# A nanobody meets a TfoX N-terminal domain protein

The starting design is a 121-residue nanobody modelled against a bacterial TfoX N-terminal domain-containing protein, or possibly just one domain of it. It sits on the target with its three binding loops (CDR1, CDR2 and CDR3) and part of its framework.

Target sequence: MNPSFASAIAPLFSDGDARCMGGMGVMLRDFVYMADPAGDDVYADHANARHVLARLKGQETPRMPPGGTPWADEKIALFEAWMRAWQP

Starting nanobody: QWQLVESGGGLVQAGGSLRLSCTASGFTSSEAIVGWYRQTAGNEREWVAWIKRGGITGYADSVKGRFTISRDNAKNTVYLQMNSLKPEDTAVYYCAARSSRYTAGFNPYYWGQGTPVTVSS

This is the structural model for those sequences.
Amino acid sequence: MNPSFASAIAPLFSDGDARCMGGMGVMLRDFVYMADPAGDDVYADHANARHVLARLKGQETPRMPPGGTPWADEKIALFEAWMRAWQP
Amino acid sequence: QWQLVESGGGLVQAGGSLRLSCTASGFTSSEAIVGWYRQTAGNEREWVAWIKRGGITGYADSVKGRFTISRDNAKNTVYLQMNSLKPEDTAVYYCAARSSRYTAGFNPYYWGQGTPVTVSS
């Protein structure tokens, strides 16, 4: 079963991280932003979510959460599961 | 300063056509990701189409075959040609842009003010 953004993914981000990143234009709890299918120069599609995932995994800098403990593998896996179907 | 201005909205009968325009200033639209989004009252915005460098495009399933996104570089303008319009296409249409270059976590969307489209049955 593919997880919902609203019920399963958005709550994974703390209020503080969502506000901080939102001030930088990274709208972690905005479904339209996170599920946007558009690519960029790095990723062919869904660039917003793919950059967030890469930063959560420490593959891009700056890491996410910003100044917090890296996400456990099961939280990463849940985010990746959502990325299979982009459910709201 | 990045700015976007939509125009071309209006009232049209079902089956008709409209062309929306999104004129960019403060940046070169061919070097950005530019998209069209739409919103009905009480609902979240819905992605419609995007265009990026090289003329690569994408469309929502609900508009494929009816809508075409294109760009006129000389006018720094992105268009949404909407054909075979349905009452379900009634919404406020917004264009939005952001840099196609990844920058250390700061890549905000720049939104136009919107242009309303009403499709009457």

Numbering runs sequentially along each chain and follows no antibody scheme.

Much of the nanobody gathers around an acidic target loop. Framework Tyr37 hydrogen-bonds to target Asp36 and leans on target Val32. Binder Trp47, Trp50 and Ile33 rest against target Pro37, Ala38 and Asp40, respectively, while binder Arg53 pairs with target Asp41. CDR3 also meets this loop and extends to target Met24, Tyr33, Asn48, His51 and Glu60.

Each step makes one replacement in the reference, meaning the best nanobody so far. All structures and outcomes here come from computation, with no laboratory measurement behind them.

## Around the acidic loop and its margins

The first step is p.Ile33Val in CDR1, where isoleucine lies against target Asp40. The predicted call: no real difference. Valine reaches the same aspartate, suggesting that the extra carbon adds little here. The reference keeps Ile33.

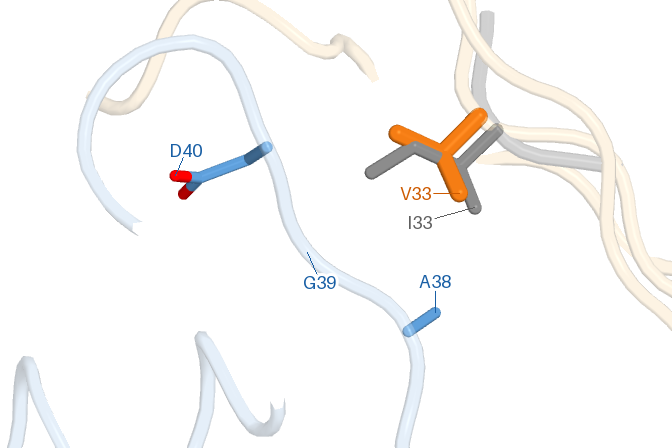
The p.Ile33Val site, with the old side chain in gray, the new one in orange, and target Ala38, Gly39 and Asp40 in blue. Only one of the repeated predictions is pictured each time, with dashes for its possible hydrogen bonds; the text counts only contacts that most of the models share.

In CDR3, p.Gly105Leu adds a side chain where glycine only grazes target Met24, Val26 and Arg55. Grafting it onto the reference leaves the modelled grip about unchanged. Leucine merely brushes target Met24 and apparently finds no pocket to fill, so Gly105 stays.

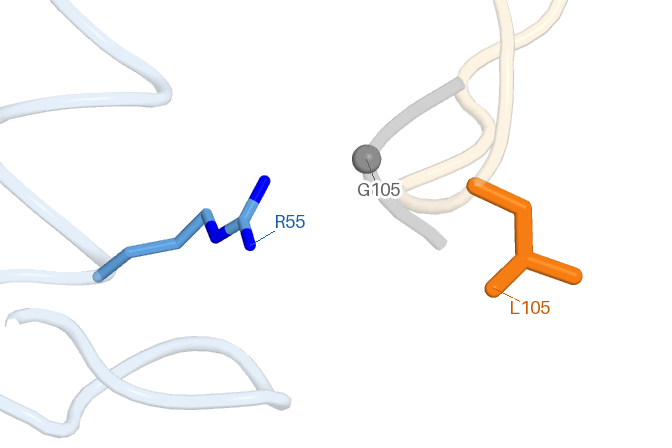
The p.Gly105Leu site beside target Arg55.

Binder Arg101 makes glancing contact with target Asp41. With p.Arg101Tyr, the predicted affinity falls. The variant has no reliable pose to inspect, but losing a positive charge beside an acidic loop is a plausible cost. Arg101 is retained.

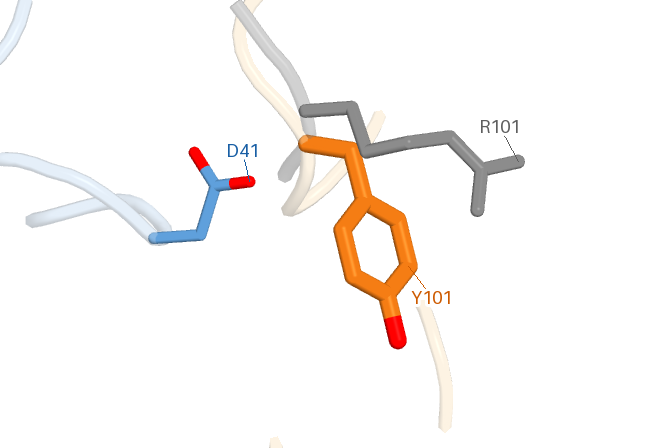
A close view of p.Arg101Tyr and target Asp41.

The p.Ser100Ala variant removes a hydroxyl from a CDR3 residue whose backbone hydrogen-bonds to that of target Asp41. Its computed binding is judged about equivalent to the reference. Alanine makes the same backbone bond, so the hydroxyl seems dispensable. The reference still carries Ser100.

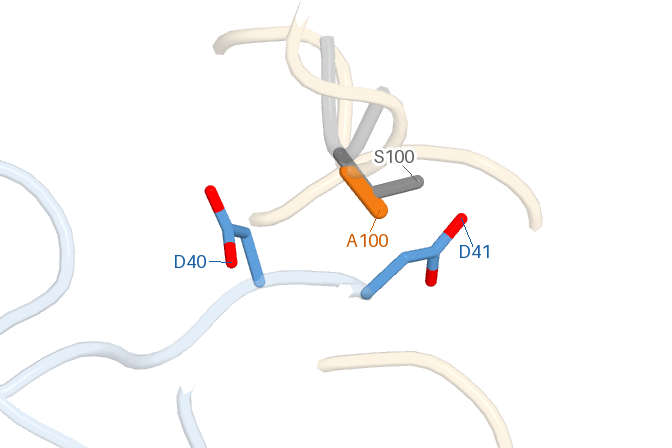
The p.Ser100Ala replacement with target Asp40 and Asp41.

Over in CDR2, p.Arg53Tyr replaces an arginine that forms a salt bridge with target Asp41. The predicted call: worse. The variant cannot be placed with confidence, though a neutral tyrosine has no way to reproduce the charge pair, which likely matters. Arg53 stays.

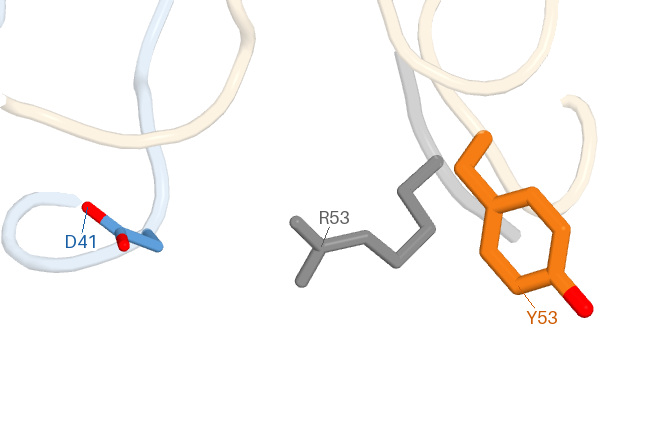
The p.Arg53Tyr site next to target Asp41.

## CDR3 near target His51 and Asp36

The p.Tyr102Pro replacement removes a ring that lies against target His51 and Glu60 and hydrogen-bonds to the latter. Grafting it onto the reference improves the predicted grip, and this variant becomes the new reference.

Proline itself only skims target Asp40 and His51, but contacts appear elsewhere. Binder Trp50 meets target Pro37, binder Arg101 settles against target Asp41, and binder Asn107 forms a backbone hydrogen bond with target Met24. Proline restricts backbone rotation, so it may hold CDR3 in a shape that seats its neighbours better.

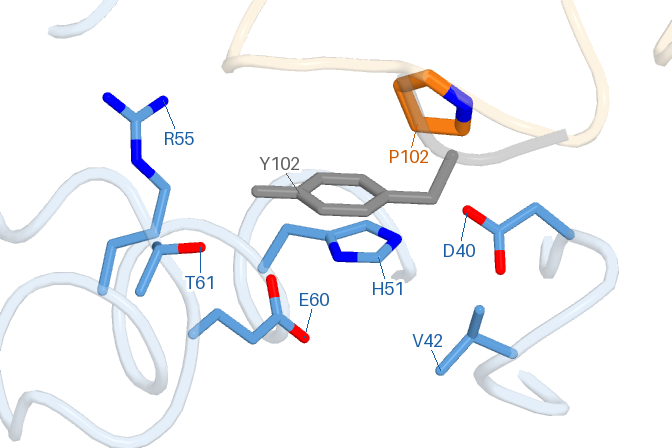
The p.Tyr102Pro site among target Asp40, Val42, His51, Arg55, Glu60 and Thr61.

Next, p.Pro102Ala exchanges that proline, with its light touch on target Asp40 and His51, for a less constrained residue. With this replacement, the modelled affinity falls. Alanine skims the same residues, and binder Arg98 and Ala104 gain contacts with target Asn48 and Arg55, respectively. However, binder Arg101 loses its packing against target Asp41, and binder Asn107 its hydrogen bonds to target Tyr33 and Asn48. This fits a shaping role for Pro102, which is kept.

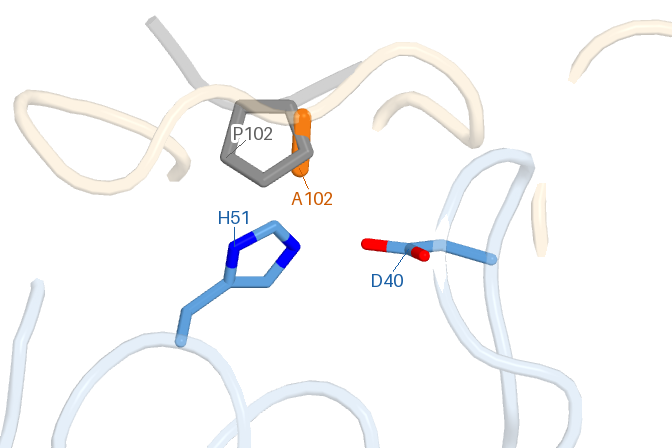
A close view of p.Pro102Ala with target Asp40 and His51.

The p.Arg98Glu variant reverses the charge of a CDR3 residue that now forms a salt bridge with target Asp36. Its computed binding is judged far worse than that of the reference. No dependable pose emerges, but an acid facing another acid would be expected to turn attraction into repulsion. Arg98 remains.

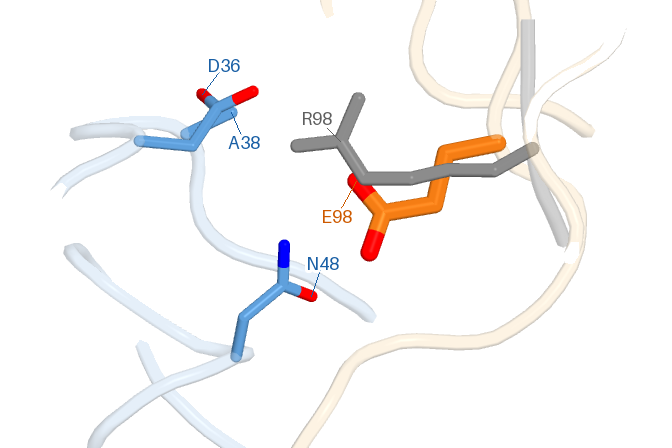
The p.Arg98Glu variant laid onto the earlier design's pose, with target Asp36, Ala38 and Asn48.

## CDR1 against target Asp40

The p.Ile33Val replacement returns, now alongside Pro102, with the isoleucine still resting on target Asp40. The predicted call: better, and Val33 joins the reference. Valine preserves the contact, and binder Lys52 now also lies against target Asp40. The smaller side chain may let the acidic loop settle closer to CDR2. Since the same replacement was neutral earlier, its value appears to depend on the surrounding design.

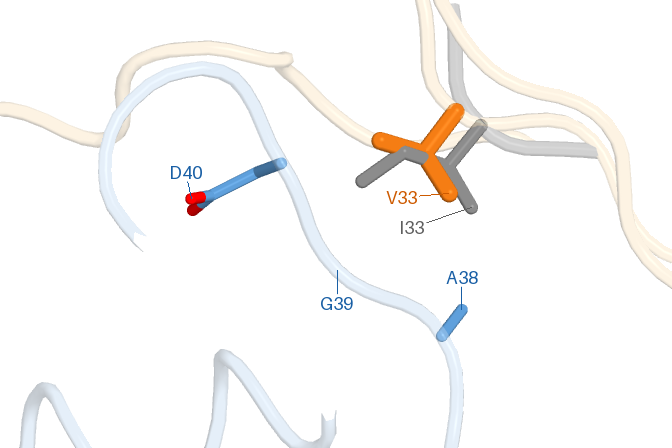
The p.Ile33Val replacement beside target Ala38, Gly39 and Asp40.

## Along CDR3, from target Met24 to the acidic loop

The p.Pro108Lys replacement alters a proline that just brushes target Met24 and Gly25. Grafting it onto the reference loosens the predicted grip. Lysine brushes the same pair, but binder Asn107 loses its hydrogen bonds to target Met24 and Tyr33, and binder Trp47 its bond to the backbone of target Val32. Pro108 probably helps position its neighbour, and it stays.

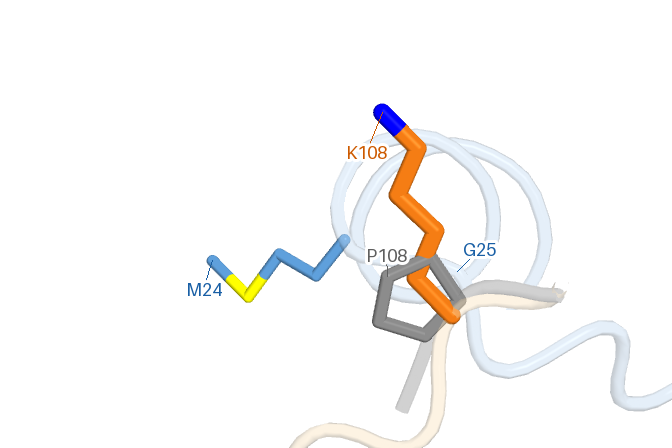
The p.Pro108Lys site with target Met24 and Gly25.

Binder Arg98 currently pairs with target Asp36 and hydrogen-bonds to target Asn48. With p.Arg98Thr, the expected affinity falls steeply. The pose is too uncertain to read, but threonine is short and neutral and presumably cannot stand in for either interaction. The arginine is kept.

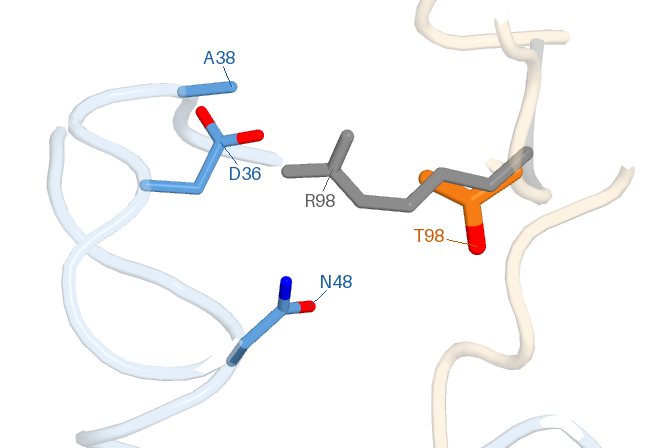
A close view of p.Arg98Thr with target Asp36, Ala38 and Asn48.

The p.Asn107Leu variant changes a residue that hydrogen-bonds to target Tyr33 and Asn48 and, backbone to backbone, to target Met24. Its modelled binding is judged far worse. Leucine makes only faint contact with target Met24 and Gly25. Farther away, binder Trp47 loses its bond to target Val32, and binder Lys52 leaves target Gly39. Leucine is close to asparagine in size, so the missing polar amide is the likely cause. Asn107 stays.

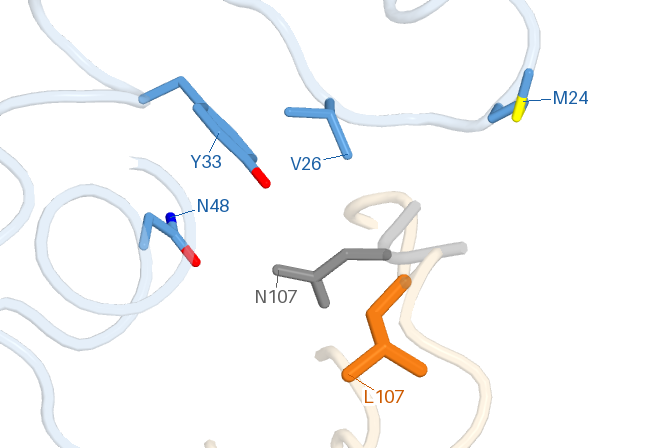
The p.Asn107Leu site among target Met24, Val26, Tyr33 and Asn48.

The p.Pro102Leu replacement puts a larger side chain where proline now rests on target His51. The predicted call: far worse. Leucine still meets that histidine, yet binder Asn107 loses its bond to target Tyr33, and binder Trp47 loses both its bond to target Val32 and its packing against target Asp36. With tyrosine, alanine and leucine all trailing proline, backbone shape seems more important here than local contact. Pro102 is retained.

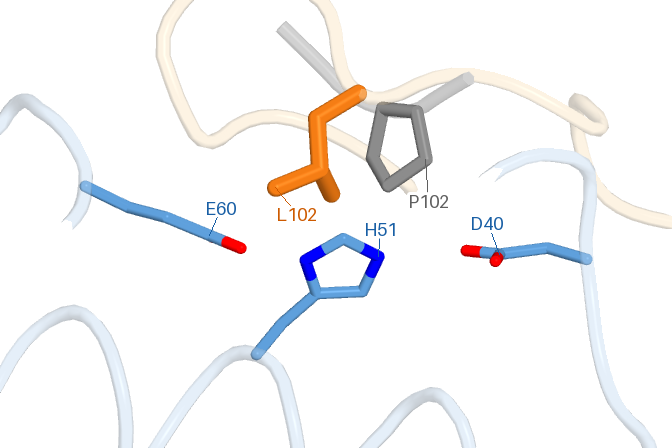
The p.Pro102Leu replacement with target Asp40, His51 and Glu60.

The next step repeats p.Arg98Glu with Val33 present, removing the arginine's links to target Asp36 and Asn48. Grafting it onto the reference greatly loosens the computed grip. Again the variant has no trustworthy placement, and the lost charge pair, perhaps compounded by repulsion, is the likely reason. The reference is unchanged.

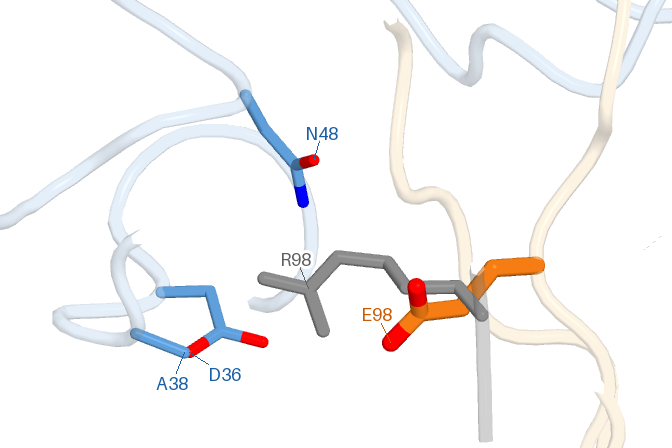
The p.Arg98Glu site beside target Asp36, Ala38 and Asn48.

Binder Ser100 now leans on target Asp41 as well as sharing a backbone hydrogen bond with it. With p.Ser100Gly, the predicted affinity rises, and Gly100 enters the reference. The backbone bond survives, and binder Lys52 gains a hydrogen bond to the backbone of target Tyr43. Alanine made no difference here, albeit in an earlier design, so the benefit may come from glycine's wider range of backbone angles.

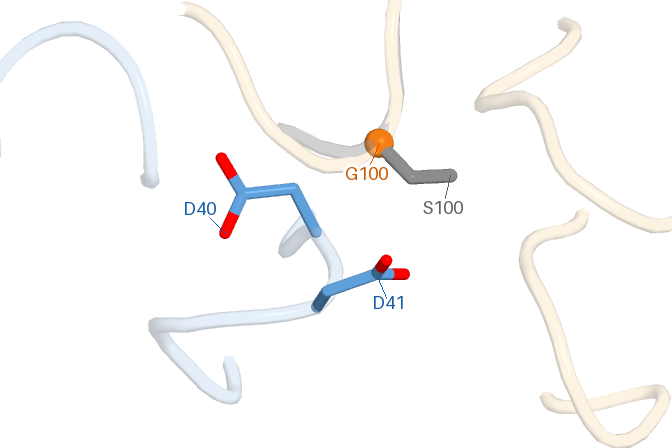
A close view of p.Ser100Gly with target Asp40 and Asp41.

The p.Arg98Asn variant puts a neutral amide in place of the arginine linking target Asp36 and Asn48. Its computed binding is judged far worse, and Arg98 stays. Asparagine finds no consistent partner, binder Val33 loses contact with target Asp40, and binder Trp47 no longer rests on target Phe31 and Val32. Together with glutamate and threonine, this suggests that the position needs arginine's reach and positive charge.

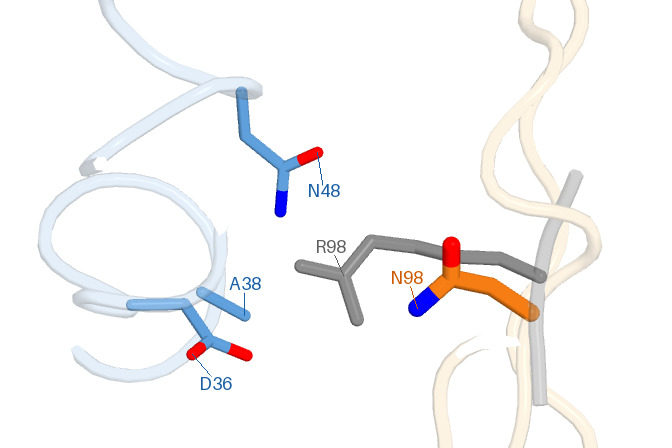
The p.Arg98Asn replacement with target Asp36, Ala38 and Asn48.

## The whole interface

The best design overall is p.Ile33Val/p.Ser100Gly/p.Tyr102Pro. It is predicted to bind far better than the starting nanobody, and its interface is modelled with confidence.

Final nanobody: QWQLVESGGGLVQAGGSLRLSCTASGFTSSEAVVGWYRQTAGNEREWVAWIKRGGITGYADSVKGRFTISRDNAKNTVYLQMNSLKPEDTAVYYCAARSGRPTAGFNPYYWGQGTPVTVSS

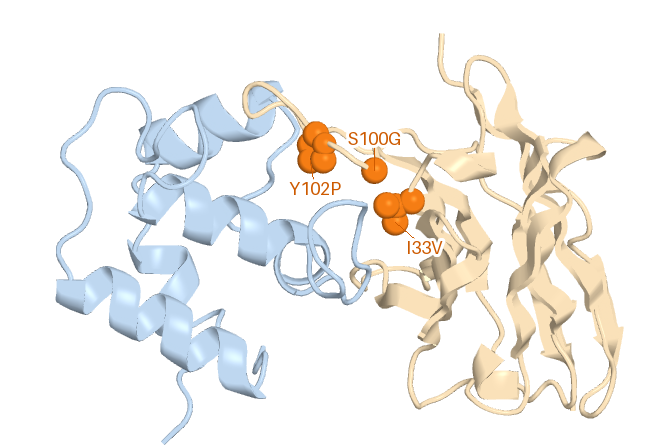
The whole final complex, with the target in pale blue, the binder in pale orange and the side chains that differ from the start as orange spheres.

The predictions favor long, positively charged side chains around the target's acidic loop. Binder Arg98 pairs with target Asp36, while binder Arg53 and Arg101 both pair with target Asp41. Binder Lys52 hydrogen-bonds to the loop's backbone, though no step tests it. Nearby, the models prefer a polar amide at binder position 107, facing target Tyr33 and Asn48.

Aromatic binder residues supply much of the modelled packing: Tyr37, Trp47 and Trp50 along the target stretch from Phe31 to Ala38, Phe106 on target Met24, and Tyr109 on target Tyr33. None is varied, so their importance is inferred from contacts alone.

The predicted gains come from smaller residues that seem to help others engage: valine at binder position 33, glycine at 100 and proline at 102. The models disfavor neutral or acidic replacements for binder Arg98, tyrosine at 53 or 101, leucine at 107, and giving up the proline at 102 or 108, however little either one touches the target.